# Designing a minibinder against Imm1

The target is Imm1, an immunity protein from Streptomyces.

Target sequence: MSKPLPHDPYIEAVVDALTAAGLEPTKAWTSDTELDRYRDDDLYGLACMLDAYLTWEDDHPALNTEKYPQGIALIWDHPAEEWQWAARKDNGHLIQDPEFLPNLGRYSDPAAVVDTVRALLAGEPLSEGHAPYWHLAGSVRAAVDAWAAGETTE

Starting minibinder, 91 residues: GEEEEKKVLSEELILKVQTIHAFLKRLMRKLYKLMALGGAKRIRRIMRKAIGLFLKRMLRIIEKYPEFPEVIELIKEVVKEQLEENKDILQ

Computed backbone of the complex, before any changes:
């Protein structure tokens, strides 16, 4: 629907893995903040303005509705080094600031994201270990870095 | 139709604003801790740039989506909060 973004292949791989595991998000989308990426050299690395959002809403069959009556959101924001999550309110807002998932780095293997999401939705304890990188993390990182530097055309 | 699409977009924008705000707060907490360990002048410069980026991100959302009053009110709230919280850095 939106213009292709350089992190789309990674987020699509994550959504595909979730779907294959019976954990298809209710909604999933990627975006940027629409800032001029050529002008933000003062905060290099912190200023790459790519994000993604996955939500599991109150009708999802894997959701523990006693714990999360309005579902949860999973958040990928490039400047953050780790995936984030929070429970949702009935208006779609987050109950509180997202918590970081220290086991899931920026390009963690989609299978590890699946394991973490399964535990979150069930209200179970999360893994404390660091997940391996996705096998194509290098290529996506290169594409994201080039996009952030203004080297790719849309 | 169009009202449903606008409601969906409004919810998506709210989530983005909350996420940007939460990231700034976490970043600032880390920077305040580093400043206590030394290098305060360099750390303060980074803090001011981080707040500046936060403001730029919020302004771009308002510019692109001026017809979303709930989004604009949230942005005003979080901007006010962060300007007050960090006013010593911004002097």

The site spans target strands bearing the aromatic W29 and Y53 among the charged K27, D51 and D77. It extends to loop residues from H93 to F100 and to a nonpolar patch at L43, L46 and A47. Binder helix 1 supplies most of the starting contacts, while helix 2 meets target E34, L35, L43 and M49.

No experiment stands behind the structures or binding outcomes described here; all are computed predictions. Each round makes replacements in the current lead, initially the starting design, and is judged against it.

## Round 1: R57I

The R57I variant is predicted to bind better and becomes the current lead. On helix 2, arginine lies against target L35 and M49 and pairs with D77, whereas isoleucine contacts T33 and L46. Compact nonpolar packing here appears to outweigh both the salt bridge and some packing lost along helix 1.

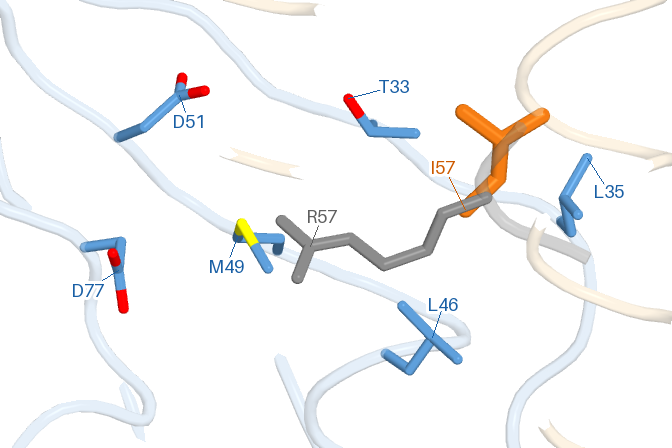
R57I, with the old side chain gray, the new one orange, and target residues including T33, L46 and D77 blue. Each close-up shows one of several predicted models, with close polar atoms joined by dashes; the text goes by what most predictions agree on, which may be fewer bonds.

## Round 2: R26L

R26L is a large loss for predicted binding. In the current lead, this helix 1 arginine rests on target F100 and hydrogen-bonds to Q84. Leucine keeps the F100 contact but cannot form the bond, suggesting that the polar tip matters. R26 stays.

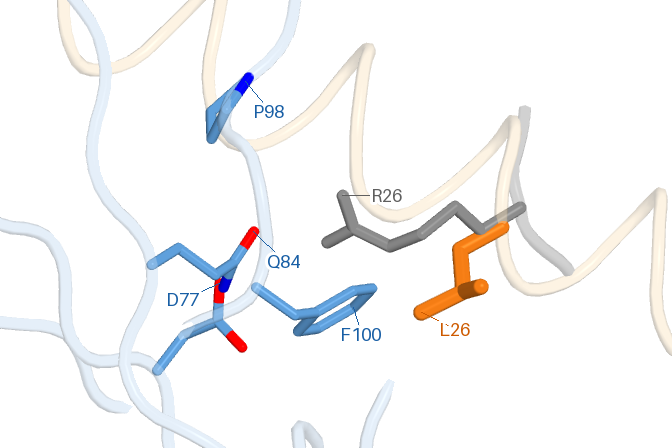
R26L beside target Q84, P98 and F100.

## Round 3: L15A

With L15A in place, modelled binding is far worse than for the current lead. Binder L15, on helix 1, nestles among target W29, Y53 and L94. Alanine still meets the rings but misses L94, and neighboring binder K16 loses its bonds to target S31 and D51. Leucine's bulk probably seats this stretch of helix, and it is retained.

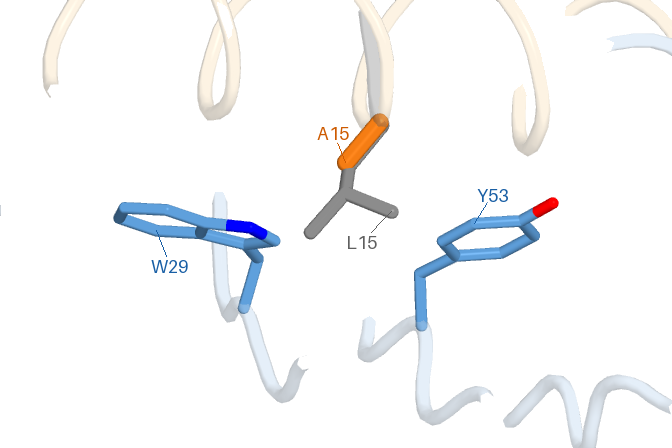
L15A near target W29 and Y53, with the old binder laid onto the new pose.

## Round 4: L53E/F54A

The next round tries L53E/F54A, and predicted binding drops. On helix 2, L53 covers target L43 and A47, while glutamate turns to L35. Position 54 has no stable target contact in either form. A charge may suit the nonpolar patch poorly, or losing phenylalanine may loosen the binder's own fold. Neither replacement is kept.

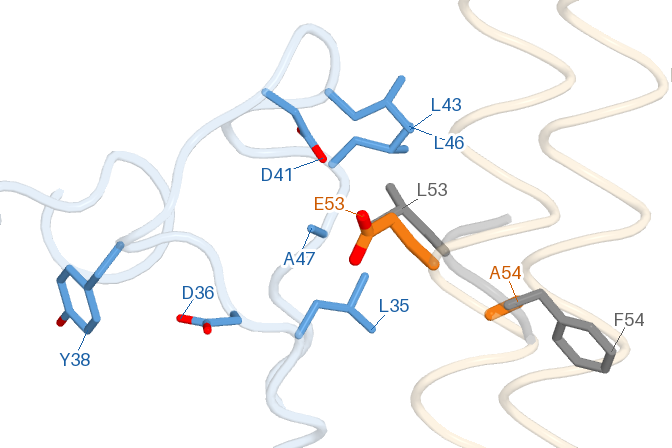
L53E/F54A with target L35, L43 and A47.

## Round 5: L24F/L53I

When L24F/L53I enters the binder, predicted affinity rises, and the variant becomes the current lead. On helix 1, L24 only grazes target L46, but phenylalanine packs against it. Binder I53 preserves the contacts with target L43 and A47 and adds Y38 and L46. Fuller coverage of this patch plausibly explains the gain, though neither replacement can be credited alone.

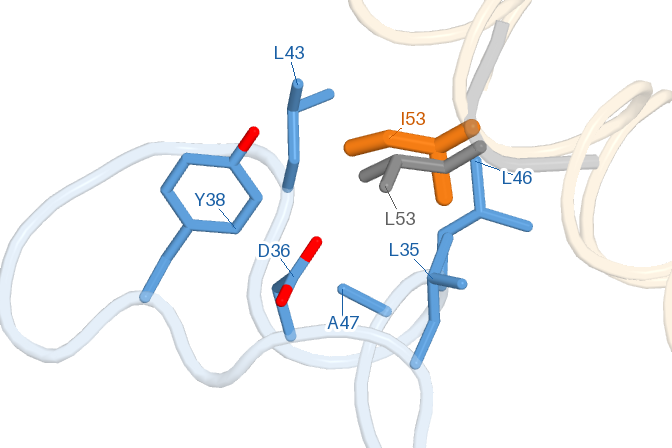
L53I among target Y38, L43, L46 and A47.

## Round 6: R26N/L27T

The computed outcome of R26N/L27T is a large loss of binding. Asparagine stays against target F100 but lacks the hydrogen bond to Q84, and threonine gives up leucine's contact with target L46. Both newcomers also favor helices less, which may weaken helix 1. The current lead stands.

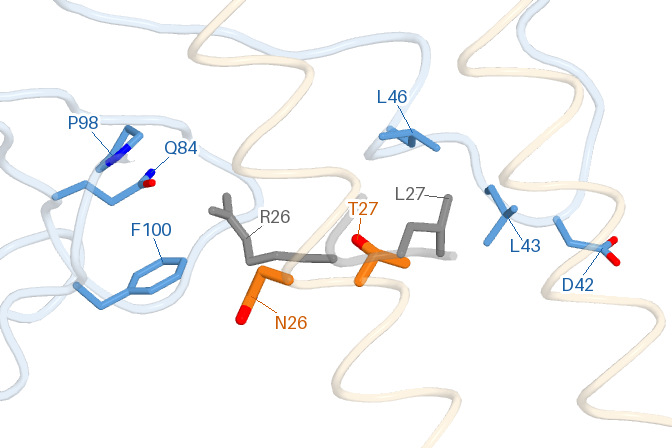
R26N/L27T with target L46, Q84 and F100.

## Round 7: K16A/R26P

The K16A/R26P variant is predicted to bind far worse and is dropped. It cannot be placed reliably on the target, so its contacts are unknown. In the current lead, K16 hydrogen-bonds to target S31, T33 and the D32 backbone and pairs with D51. Alanine can do none of this, while proline removes the R26 side chain and may distort helix 1. Either could cause the loss.

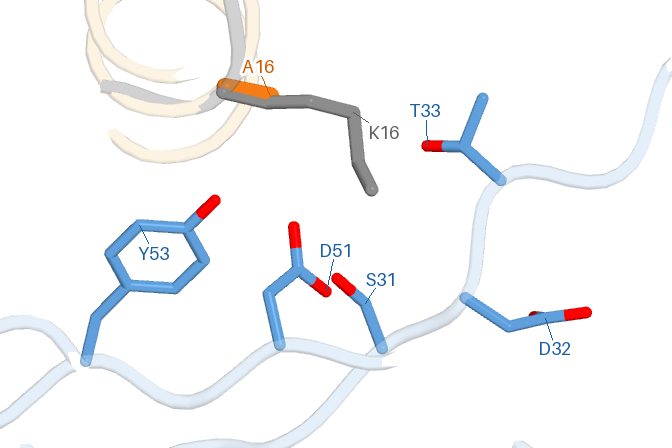
K16A near target S31, D32, T33 and D51, with the variant laid onto the earlier design's pose.

## Round 8: Q18F/F23I

Q18F/F23I is a severe loss for modelled binding and leaves the binder's placement uncertain. On helix 1, Q18 lies against target H93 and L94 and hydrogen-bonds to the L94 backbone, while F23 contacts target G45, L46, M49 and P79. Phenylalanine cannot supply glutamine's bond, and isoleucine probably fills less of the space left by a ring. Both are discarded.

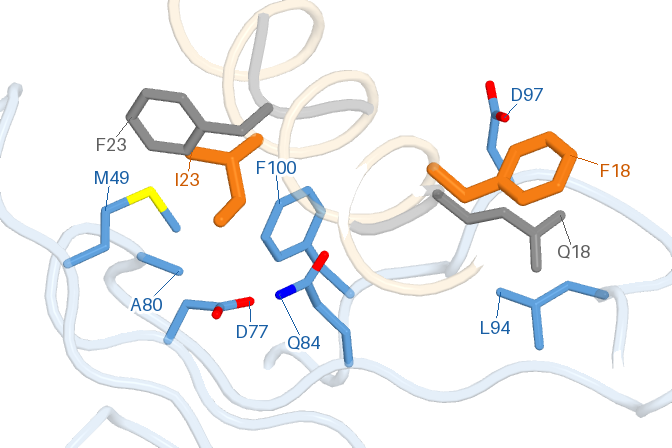
Q18F/F23I with target M49, D77, L94 and D97.

## Round 9: V8D/E12F

With V8D/E12F in place, the binder is predicted to engage the target better, and both replacements join the current lead. Early in helix 1, V8 merely brushes target K27, whereas aspartate forms a salt bridge with it. Binder E12 touches target W29, but phenylalanine also reaches S31 and Y53. Nearby, binder E11 gains a salt bridge to target R88. Charge pairing, aromatic packing or both could contribute.

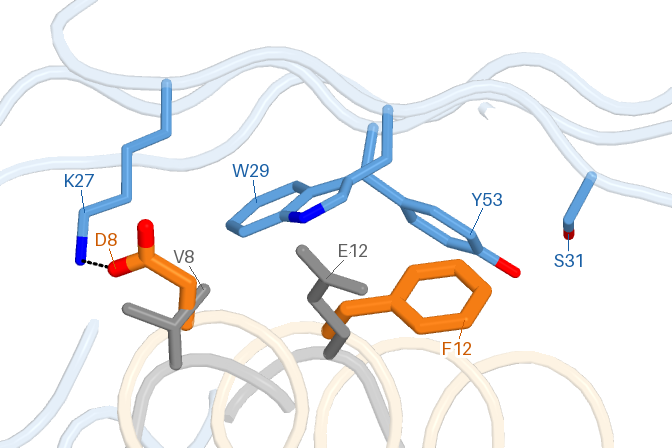
V8D/E12F beside target K27, W29, S31 and Y53.

## Round 10: L27M/E70H

On trying L27M/E70H, predicted binding holds about steady, and the current lead is unchanged. Methionine keeps leucine's contact with target L46 and adds L43. On helix 3, histidine loses glutamate's hydrogen bond to target H93, which binder L74 now touches. These changes may cancel, or each may matter little.

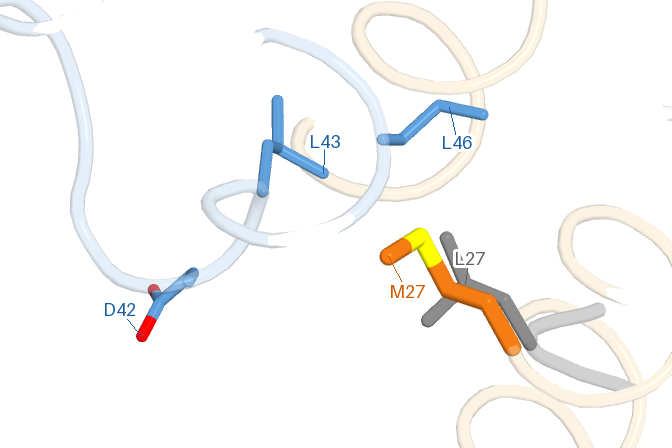
L27M near target D42, L43 and L46.

## Round 11: A22K/F24Y

When A22K/F24Y is introduced, computed affinity falls sharply. Binder A22 touches target D97, and lysine adds a salt bridge there and a contact with P98. Tyrosine, however, loses phenylalanine's packing on target L46 and only skims A47. Binder I53 and I57 also leave L46. Disturbing this nonpolar cluster may cost more than the new salt bridge returns, though the replacements' effects cannot be separated. Neither is kept.

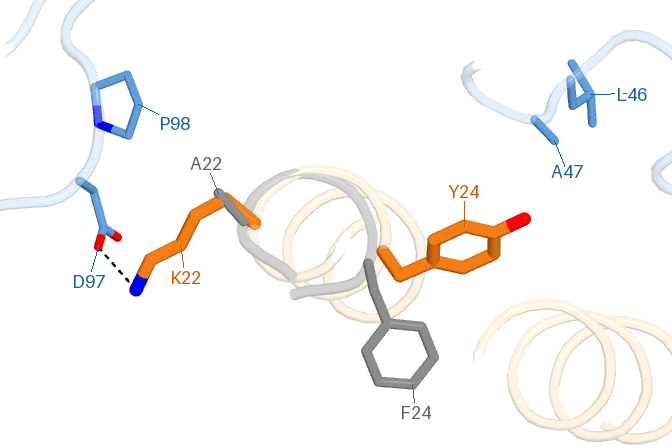
A22K/F24Y with target L46, A47, D97 and P98.

## Round 12: D8M/K25P

The predicted outcome of D8M/K25P is a large loss of binding, with no dependable bound structure. The replacements remove the charges that pair binder D8 with target K27 and binder K25 with target D97. Proline also lacks the backbone NH needed for helical hydrogen bonding and may kink helix 1. The variant is set aside.

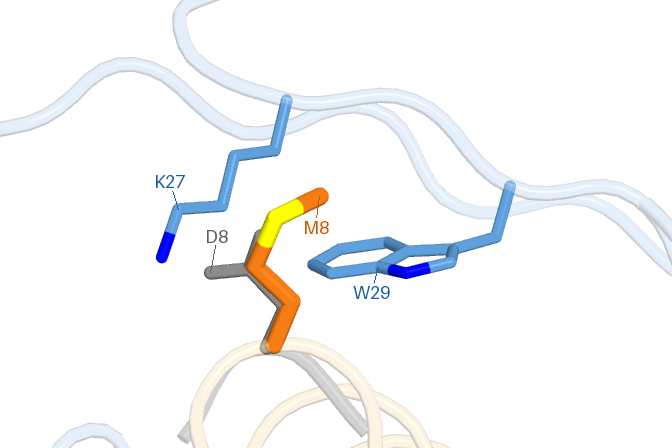
D8M near target K27 and W29, with the variant laid onto the earlier design's pose.

## Round 13: D8W/A50Q

The D8W/A50Q variant is expected to bind worse and is dropped. Tryptophan touches target K27 without aspartate's salt bridge. On helix 2, A50 sits at the fringe of target L43 and L46, whereas glutamine hydrogen-bonds to the Y44 backbone. Binder F23 loses target G45, and binder L27 loses L46. Crowding at the patch or the missing charge could be responsible.

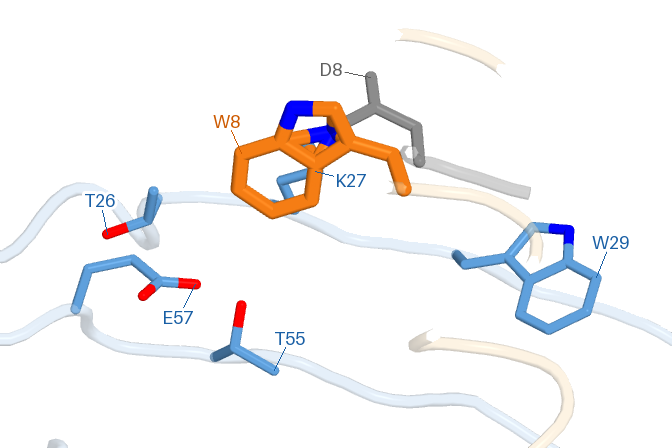
D8W beside target K27, W29 and E57.

## Round 14: D8V

D8V is roughly neutral for predicted binding, so D8 stays. The restored valine forms no salt bridge but rests against target K27 and W29. That bridge therefore seems dispensable, which points to E12F as the main source of the gain in round 9.

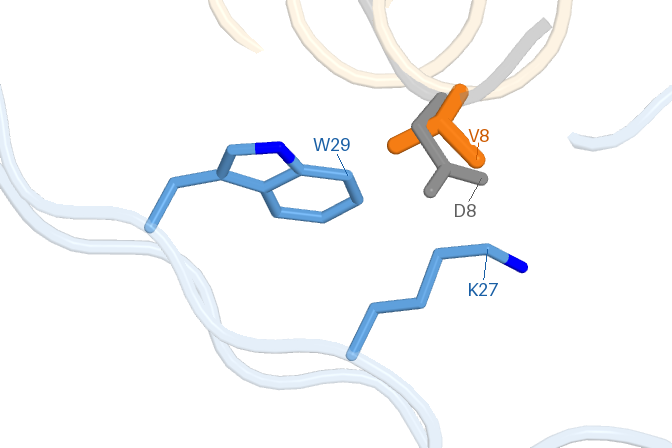
D8V beside target K27 and W29.

## Round 15: E11Q/F23I

With E11Q/F23I in place, modelled binding is far worse than for the current lead, and no trustworthy pose emerges. Glutamine removes a charge close to the similarly charged target E57, but that charge also pairs with target K27 and R88. Isoleucine again replaces the ring lying against target L46, M49 and P79. Both F23I variants fare badly, casting suspicion on that replacement, although it is never tested alone. This pair is rejected.

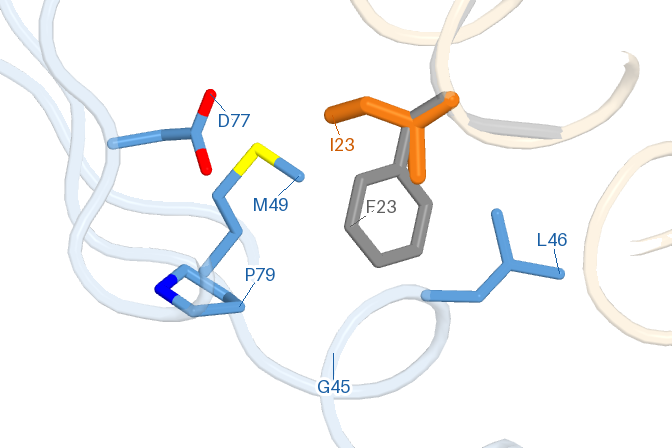
F23I near target G45, L46, M49 and P79, with the variant laid onto the earlier design's pose.

## The final design: V8D/E12F/L24F/L53I/R57I

The best design is the lead from round 9. It has a confidently modelled interface and is predicted to bind far better than the starting design.

Final sequence: GEEEEKKDLSEFLILKVQTIHAFFKRLMRKLYKLMALGGAKRIRRIMRKAIGIFLKIMLRIIEKYPEFPEVIELIKEVVKEQLEENKDILQ

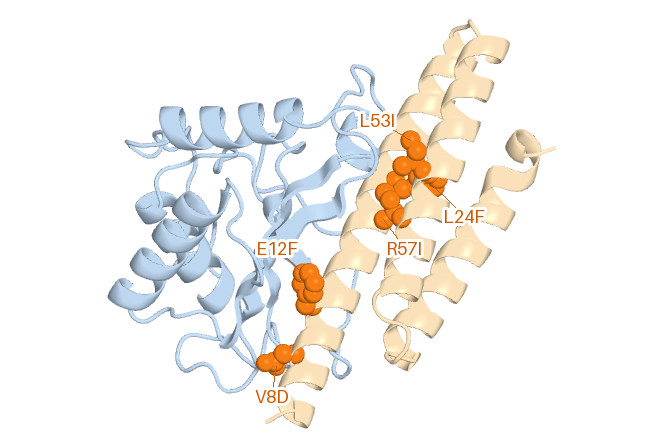
The whole final complex, with the target pale blue, the binder pale orange, and side chains that differ from the start as orange spheres.

## What Imm1 wants from a binder

The predictions favor a continuous helix 1 linking two nonpolar regions. At target W29 and Y53, they favor an aromatic ring at binder position 12 and leucine's bulk at 15. Around target L46, they favor phenylalanines at binder 23 and 24, leucine or perhaps methionine at 27, and isoleucines at 53 and 57 on helix 2. Several of these preferences rest on paired replacements.

The favored designs also keep particular polar side chains: binder K16 at target S31, T33 and D51, binder Q18 at the target L94 backbone, and binder E11 and K25 beside opposite charges. Arginine is preferred at binder 26, although its bond to target Q84 is absent from the final model and may not be the whole explanation. Position 8 accepts aspartate or valine.

The predictions argue against proline within helix 1, trimming L15 to alanine, replacing R26, and bringing polar side chains to the target L43 and L46 patch. An added salt bridge or hydrogen bond does not ensure better predicted binding, especially when nonpolar packing is lost.